# Mutating a minibinder against an alphaproteobacterial oxidoreductase

Target, an oxidoreductase from Alphaproteobacteria (possibly a single domain): MQLLDRTGTKTDVWTRSEGAAIGNLSHALVDWEALPDALRQKARDQRIGVTVPNHIRIAELKLVLRQLSLVSVAFPAFSDGRGFSLAKLIRNHGFTGTLRASGPLIADQFAYALSCGFDEIELPETSAVRQPIEQWLTAARRISHGYQRGYGDSRNILDQRRAARAAAG

Starting minibinder, 84 residues: SNLEQMVKLFMKIFRITGLGGETFSDEEVRKEFEVDREAVIDYIQEELKVSEEDAIKKYNFFVKNLSLFRMLYKKSKKQEEKEN

Computed backbone of the complex, before any changes:
């Protein structure tokens, strides 16, 4: 697996757990089915991330979003766009942690993934070999000048919604 | 029945959140659901297909009776473990 963001390749600080066996990991990544047990076990200073299928119900995910530092959305194929819609919903419900797209995306999708609220892409090795990092950065750059300005505005809107909700409550 | 429906719903909420277990006190669980009040109300609304007003009433009933619901969840989980 190859991890990249808008600046290039990066080291993954998250460790995949077998089931809910998070031990003393500082950044533990669990599957959706193991998340309840992982949350029950976690120490105060442990960060929990979750891998979710792209068809997960947002109503269920919302119950645990505040507890998560990473949400990794599975992309079964580059042609399955449900993960992009889910990312928008996750951000619109106030998630400020790391949002990852995981699967065989193609470089042409990078700018759109960023605009949907993804921070990073995790690629299988076959996808990473087919499109070197330069293609990914080039694809992001073609759109990023406009998206950089609009992306910042979108994040400000999310922060404003959170502030208004907190003030109302 | 309405009570059976409520029990099934809140057992599912406990399974999703992990807050039904013995690790947490009733006070800690109550605080967590109070922080996540809107998410819980939205979930009730979606699962039961009721109005926001009715979902709020069900949320309030759940929080008021939290100790009972947690006790039922713990017993249900122990029974499942014995059968598996």
């Amino acid at each position: 697996m190859q991890l990249l963001d808008r600046t290039g390749t990066k080291t993954d600080v998250w460790t995949r757990s077998e089931g809910a066996a998070i031990g003393n990991l500082s950044h533990a990544l669990v599957d959706w089915e193991a998340l309840p047990d992982a949350l029950r076990q976690k120490a105060r200073d442990q960060r929990i991330g979750v891998t979710v299928p792209n068809h997960i119900r947002i109503a269920e995910l919302k119950l645990v979003l505040r507890q998560l530092s990473l949400v990794s959305v599975a992309f079964p194929a580059f042609s399955d766009g449900r993960g992009f819609s889910l990312a928008k919903l996750i951000r619109n419900h106030g998630f400020t942690g790391t949002l990852r797209a995981s699967g065989p995306l193609i470089a042409d999708q990078f700018a759109y993934a960023l605009s949907c609220g993804f921070d990073e892409i995790e690629l299988p090795e076959t996808s990473a070999v087919r499109q070197p990092i330069e293609q990914w950065l080039t694809a992001a750059r073609r759109i990023s000048h406009g998206y950089q300005r609009g992306y910042g505005d979108s994040r400000n809107i999310l922060d404003q919604r959170r502030a208004a909700r907190a003030a109302a409550g | 029945s309405n009570l059976e429906q409520m029990v099934k719903l809140f057992m599912k909420i406990f399974r999703i959140t992990g807050l039904g277990g013995e690790t947490f006190s009733d006070e800690e669980v109550r605080k967590e659901f109070e922080v996540d009040r809107e998410a819980v109300i939205d979930y009730i609304q979606e699962e039961l297909k009721v109005s926001e007003e009715d979902a709020i009433k069900k949320y309030n009933f759940f929080v008021k009776n939290l100790s009972l619901f947690r006790m039922l969840y713990k017993k249900s989980k122990k029974q499942e473990e014995k059968e598996n």

The site was mostly helical. Target residues W32, A59 and L63 offered nonpolar surface, bordered by the acidic E60 and the basic R40, R57, K62 and R66. The binder met the nonpolar patch with side chains from helices 1 and 2, while acidic residues along helix 2 paired with target R57, K62 and R66.

All structures and binding outcomes here were computed, not measured. Each variant was made from the running best, initially the starting design, and compared with it.

## Variant 1: E38R

Binder E38, in helix 2, had no persistent contact with the target. Reversing its charge was predicted to be neutral, and the starting design was retained. The arginine found no steady partner either, which probably explains why the charge mattered so little.

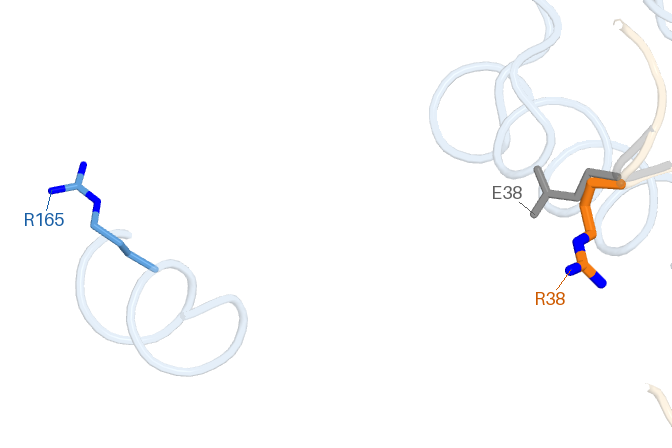
E38R with target R165, showing the old side chain in gray, the new one in orange and the target residue in blue. These views use one predicted model apiece and draw its polar contacts as dashes; a bond that most other predictions lack is treated as absent in the text.

## Variant 2: I16A/Y43L

Binder I16, in helix 1, lay against target W32, E60 and L63, while Y43 in helix 2 covered target A59, E60 and L63. Shrinking both was predicted to be severely damaging. The variant could not be placed reliably on the target. Lost packing around target L63 is a likely cause, though the two mutations were not separated.

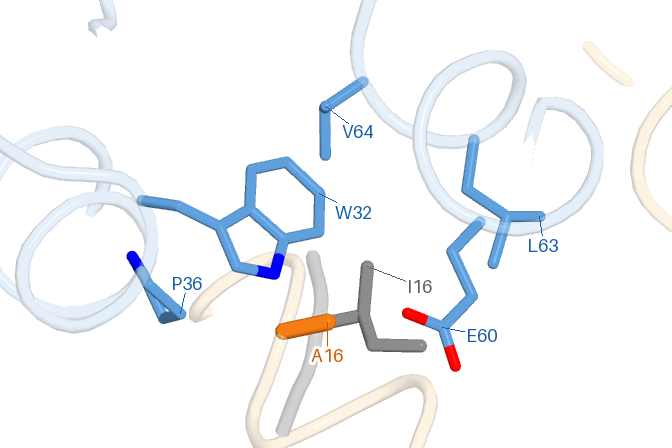
I16A, laid onto the earlier design's pose, with target W32, P36, E60, L63 and V64.

## Variant 3: K12H/A39F

Binder K12, in helix 1, formed a salt bridge with target E60 near the like-charged R57; A39 in helix 2 rested on target K62 and L63. The variant was far inferior by the score, and no dependable binding arrangement emerged. Histidine, being mostly uncharged, may have given up the salt bridge, and phenylalanine may have overfilled the space that held alanine.

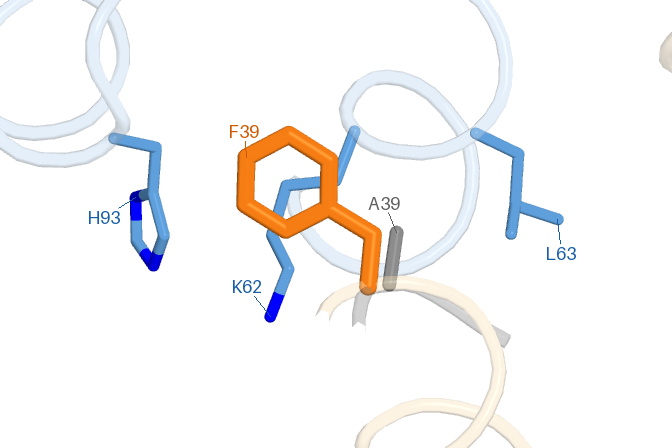
A39F with target K62, L63 and H93.

## Variant 4: I13N

Binder I13, in helix 1, only grazed target L63. Asparagine here was predicted to be strongly deleterious and left the binder's placement uncertain. So light a contact hardly explains the loss. The isoleucine may instead have supported the packing of the binder's own helices, a role that suits a polar amide poorly.

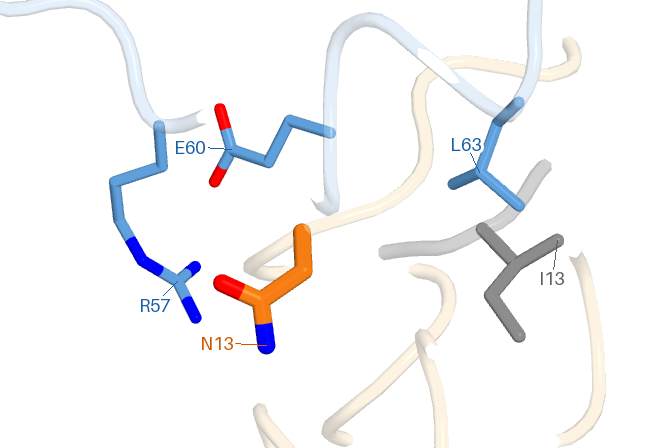
I13N, laid onto the earlier design's pose, with target R57, E60 and L63.

## Variant 5: K12R/R15W

In binder helix 1, K12 paired with target E60 and R15 brushed target P36. The double mutation was inferior by the score. Binder R12 kept the salt bridge, W15 settled against the proline, and Y43 gained a hydrogen bond to target E60, but binder K77 lost its salt bridge to target D37. These largely favorable changes do not explain the decline.

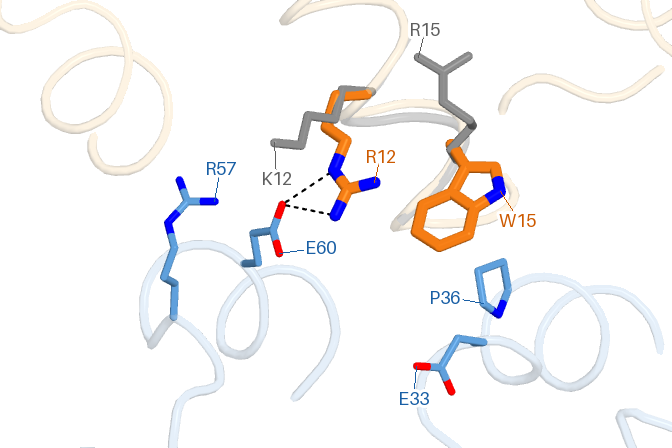
K12R/R15W with target E33, P36, R57 and E60.

## Variant 6: G21A/V35I

Binder G21, in the loop after helix 1, lightly touched target R40, and V35 in helix 2 leaned on target R66. Adding a carbon to each was predicted to be beneficial, and the variant became the running best.

Binder A21 now packed against target R40 and I35 stayed on target R66, although binder K77 no longer paired with target D37. Arginine has a nonpolar stem, which either larger side chain may have covered better. Neither mutation can be credited alone.

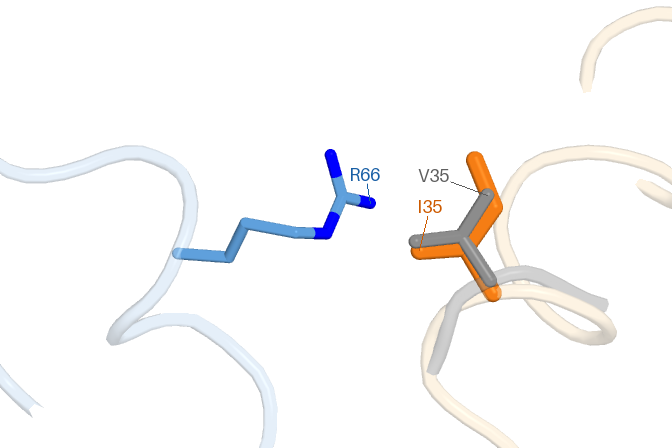
V35I with target R66.

## Variant 7: I16L/D42E

Binder I16 spanned target W32, E60 and L63, while D42 in helix 2 both packed and formed a salt bridge with target K62. These mutations were predicted to be damaging. Binder E42 kept the salt bridge, but L16 packed only against target E60, and binder A39 came off target L63. A new backbone hydrogen bond from binder T17 to target Q67 apparently did not compensate. The patch may favor the particular branching of isoleucine.

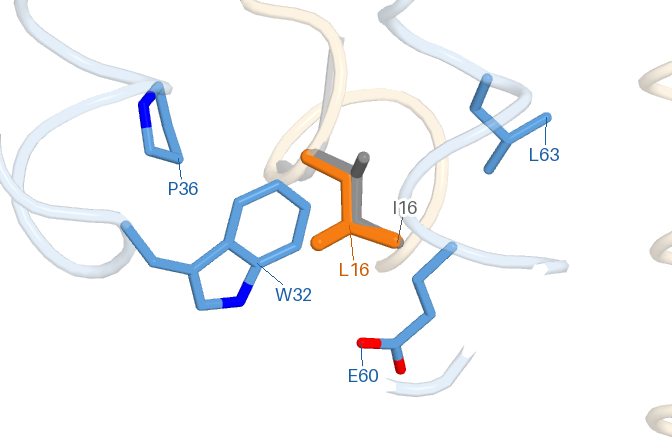
I16L with target W32, P36, E60 and L63, the old binder laid onto the new pose.

## Variant 8: I16R/I35L

Binder I16 sat on target W32, E60 and L63, and binder I35 on target R66. By the score, their replacement was inferior to the running best. Binder L35 kept its partner, and R16 lay along target W32 and L63 while forming a salt bridge with E60. Despite other added contacts, binder K12 lost its own bridge to that glutamate and A21 left target R40. The arginine may simply have displaced an existing charge pair.

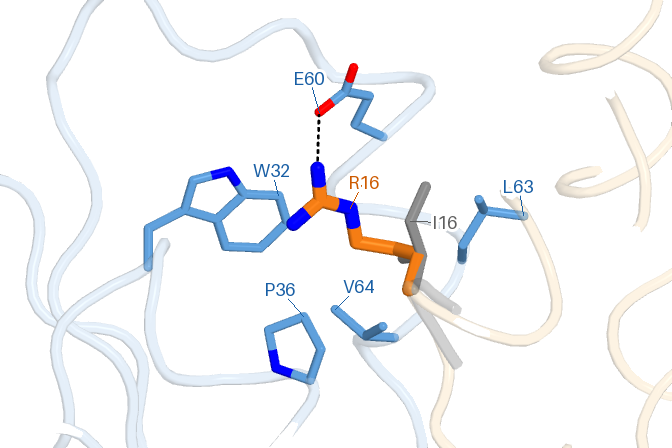
I16R with target W32, P36, E60, L63 and V64, the old binder laid onto the new pose.

## Variant 9: I35W/E47Q

In binder helix 2, I35 touched target R66, and E47 paired with target R57 close to the like-charged E60. The change was predicted to be highly deleterious, and the model gave no trustworthy complex. Tryptophan may have been too bulky, or neutralizing the glutamate may have cost more attraction than it relieved repulsion.

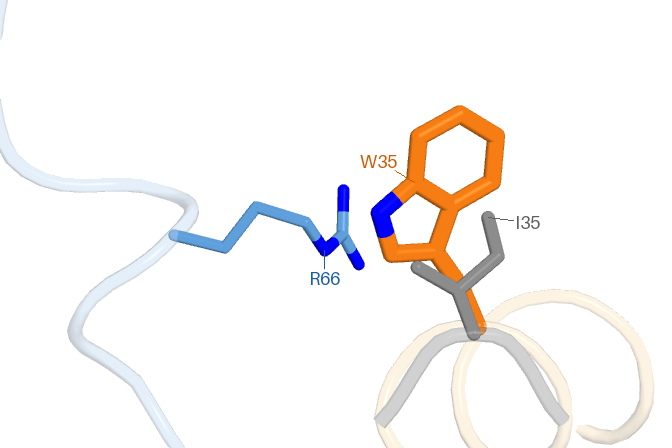
I35W with target R66.

## Variant 10: K12V/I35V

This variant removed the binder lysine paired with target E60 and restored the original valine against target R66. It was far inferior by the score. Binder V35 still met the arginine, but V12 made no lasting contact, and binder E32 lost a hydrogen bond to target Q67 present in the running best. The missing salt bridge is a plausible cause, though the reversion may have contributed.

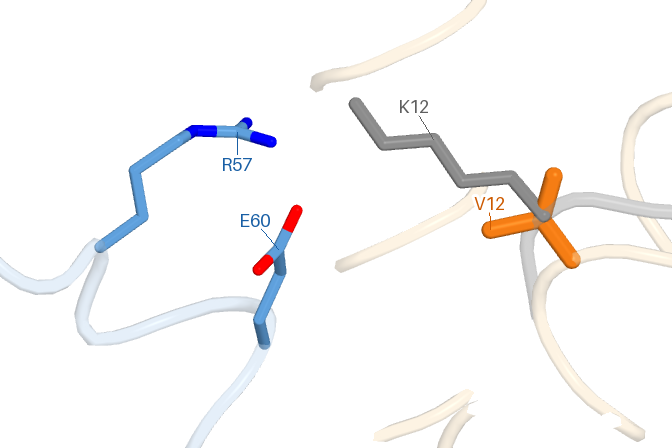
K12V with target R57 and E60.

## Variant 11: G20A

Binder G20, in the loop, had no stable target contact. Alanine was predicted to be deleterious. It made no steady contact either, and the hydrogen bond between binder E32 and target Q67 disappeared. Glycine permits backbone angles that alanine disfavors, so the loop may have depended on that freedom.

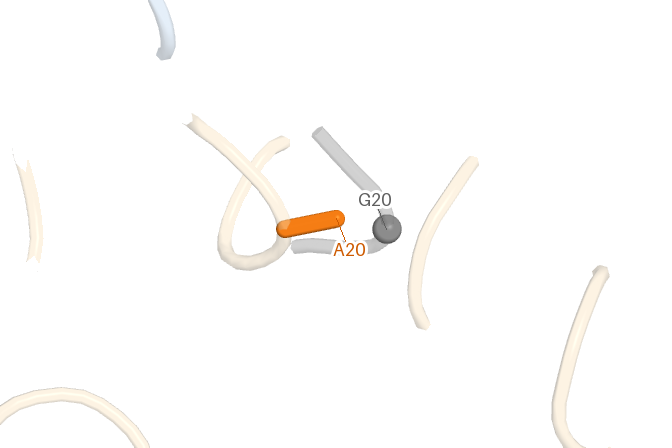
G20A, with no target residue near enough to draw.

## Variant 12: D42E/Y43V

Binder D42 engaged target K62, and its neighbor Y43 covered target A59, E60 and L63. Mutating them together was predicted to be very damaging. Binder E42 preserved the salt bridge, while V43 touched target A59, K62 and L63 but no longer E60. Binder A39 also lost target L63, as in the other variant containing D42E. Valine probably replaced the broad ring poorly, but the longer acid may share the blame.

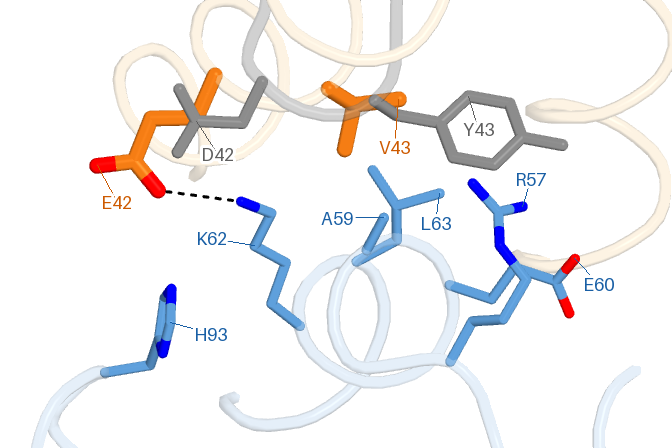
D42E/Y43V with target R57, A59, E60, K62 and L63.

## Variant 13: I35Q/V40Y

Binder I35 rested on target R66, and V40 in helix 2 just reached target L63. The variant proved far inferior by the score. Binder Q35 added a hydrogen bond to the arginine, and Y40 and T17 packed against target L63. However, binder A39 lost that leucine and E32 lost its bond to target Q67. The large tyrosine may have disturbed a close fit.

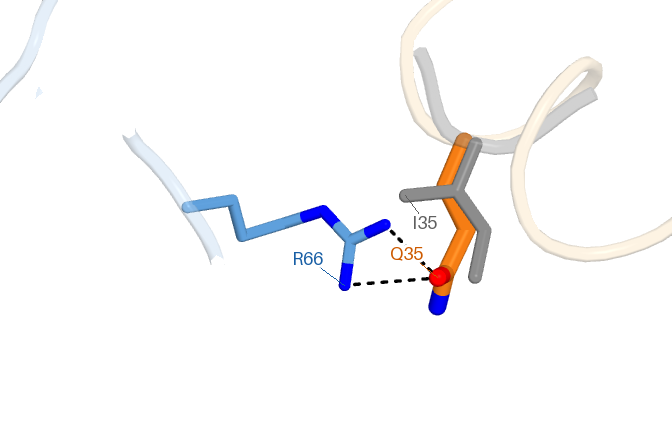
I35Q with target R66.

## Variant 14: F24L/L66I

Binder F24, in the loop, lay against target R40, whereas L66 in binder helix 3 had no regular target contact. The pair was predicted to be advantageous and was carried forward as the running best.

Neither new side chain touched the target consistently. Binder E47 was no longer close to the like-charged target E60, and binder E32 lost its bond to target Q67, suggesting that this bond was dispensable. Repacking within the binder may have helped, but the contacts do not establish a cause.

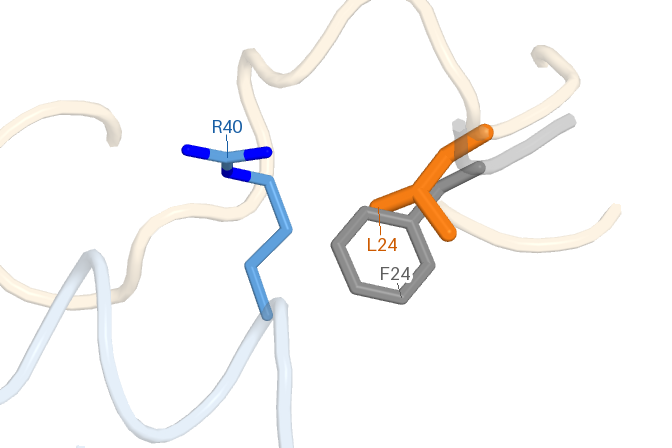
F24L with target R40.

## Variant 15: G20A

Binder G20 still lacked a steady target contact in the new running best. Alanine was again inferior by the score. This time it packed against target R40, binder G18 gained a backbone hydrogen bond to that arginine, and binder E46 met target A59. A decline both with and without added contacts is consistent with a cost to the loop's own conformation.

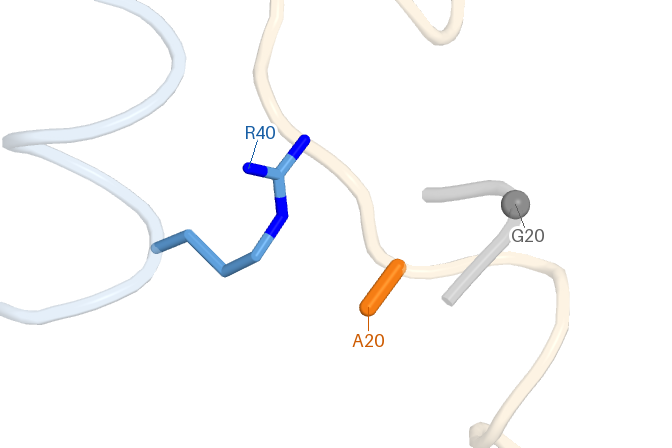
G20A with target R40, the old binder laid onto the new pose.

## Variant 16: V40K/D42S

Binder V40 skimmed target L63, and binder D42 was packed and paired with target K62. The mutations were predicted to be strongly deleterious. Binder K40 remained in marginal contact, S42 offered a hydrogen bond in place of the salt bridge, and E46 lost its bridge to target R57. Both mutations made helix 2 less negative, which probably suited this basic surface poorly.

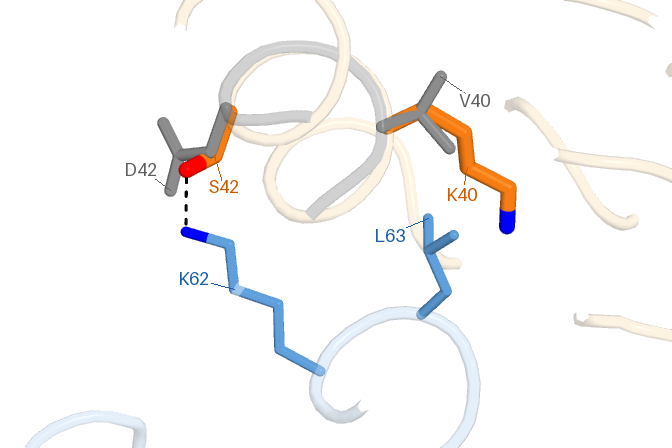
V40K/D42S with target K62 and L63.

## Variant 17: F33L

Binder F33, in helix 2, made no sustained contact with the target. The leucine variant was superior by the score and became the running best. Binder L33 also stayed off the target, but V40 now packed against target L63, while binder D42 lost its packing with target K62 and kept the salt bridge. The smaller side chain may have let helix 2 seat more favorably.

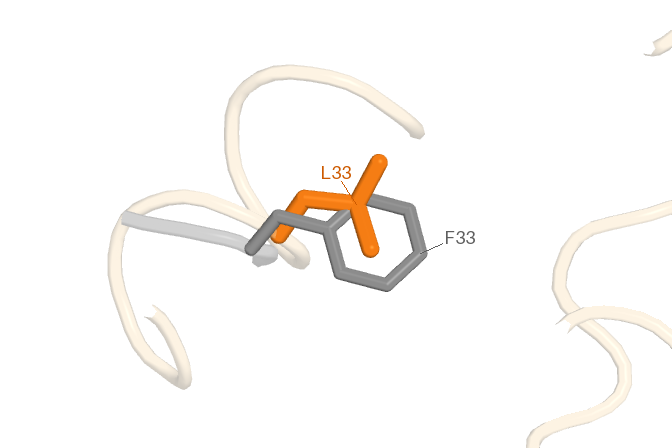
F33L, with no target residue near enough to draw.

## Variant 18: G18W/Y43V

Binder G18, in the loop, made glancing contact with target P36 and R40, and binder Y43 covered target A59, E60 and L63. The variant was predicted to be severely damaging. Binder W18 packed against target L39 and R40, but V43 reached only target K62 and L63. Despite gains elsewhere, binder A39 and D42 lost contacts with target K62, and V40 with target L63. Both variants containing Y43V fell sharply, which implicates the loss of tyrosine without isolating it.

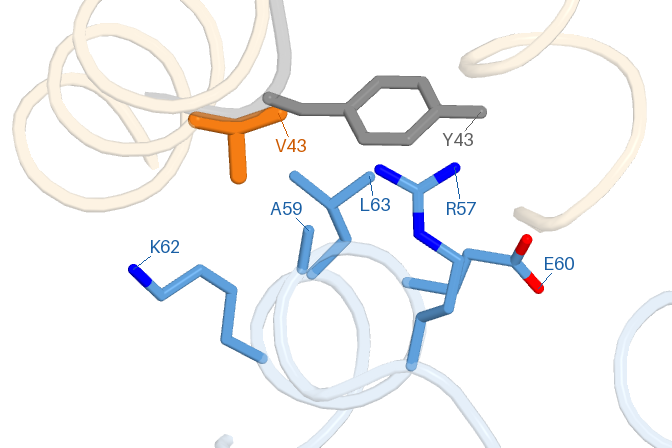
Y43V with target R57, A59, E60, K62 and L63.

## The final design: G21A/F24L/F33L/V35I/L66I

The overall best was variant 17: SNLEQMVKLFMKIFRITGLGAETLSDEEVRKELEIDREAVIDYIQEELKVSEEDAIKKYNFFVKNISLFRMLYKKSKKQEEKEN

It was far superior to the starting design by the score, and its interface was predicted with confidence.

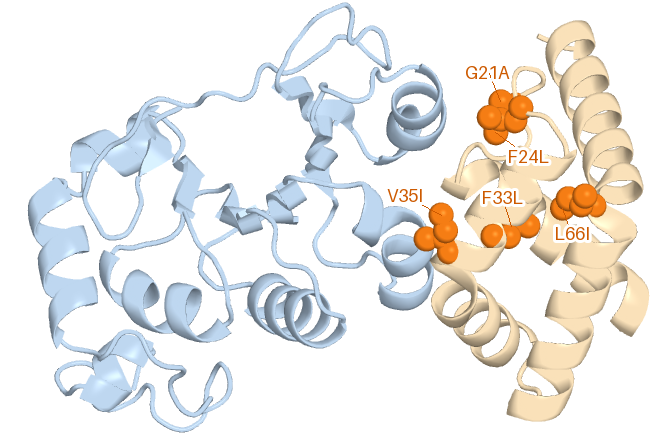
The final complex, with the target in pale blue, the binder in pale orange and the side chains that differ from the start as orange spheres.

## What this target wants from a binder

The predictions favor a closely fitted nonpolar center on target L63. On the binder, that means isoleucine at 16, a broad aromatic side chain at 43, and small residues such as A39 and V40. Complementary charges surround it: binder K12 pairs with target E60, binder E32 and D36 with target R66, binder D42 with target K62, and binder E46 and E47 with target R57. Binder I35 adds packing against target R66.

Binder positions with little direct contact also count. The predictions favor keeping I13 and G20, and placing leucine at 33. They support G21A/V35I and F24L/L66I as pairs.

They argue against shrinking binder I16 or Y43, adding bulky rings at 35, 39 or 40, and removing the charges at 12, 42 or 47, although these warnings all rest on double mutants. Extra contacts alone were a poor guide, since several variants gained them and still had weaker predicted binding.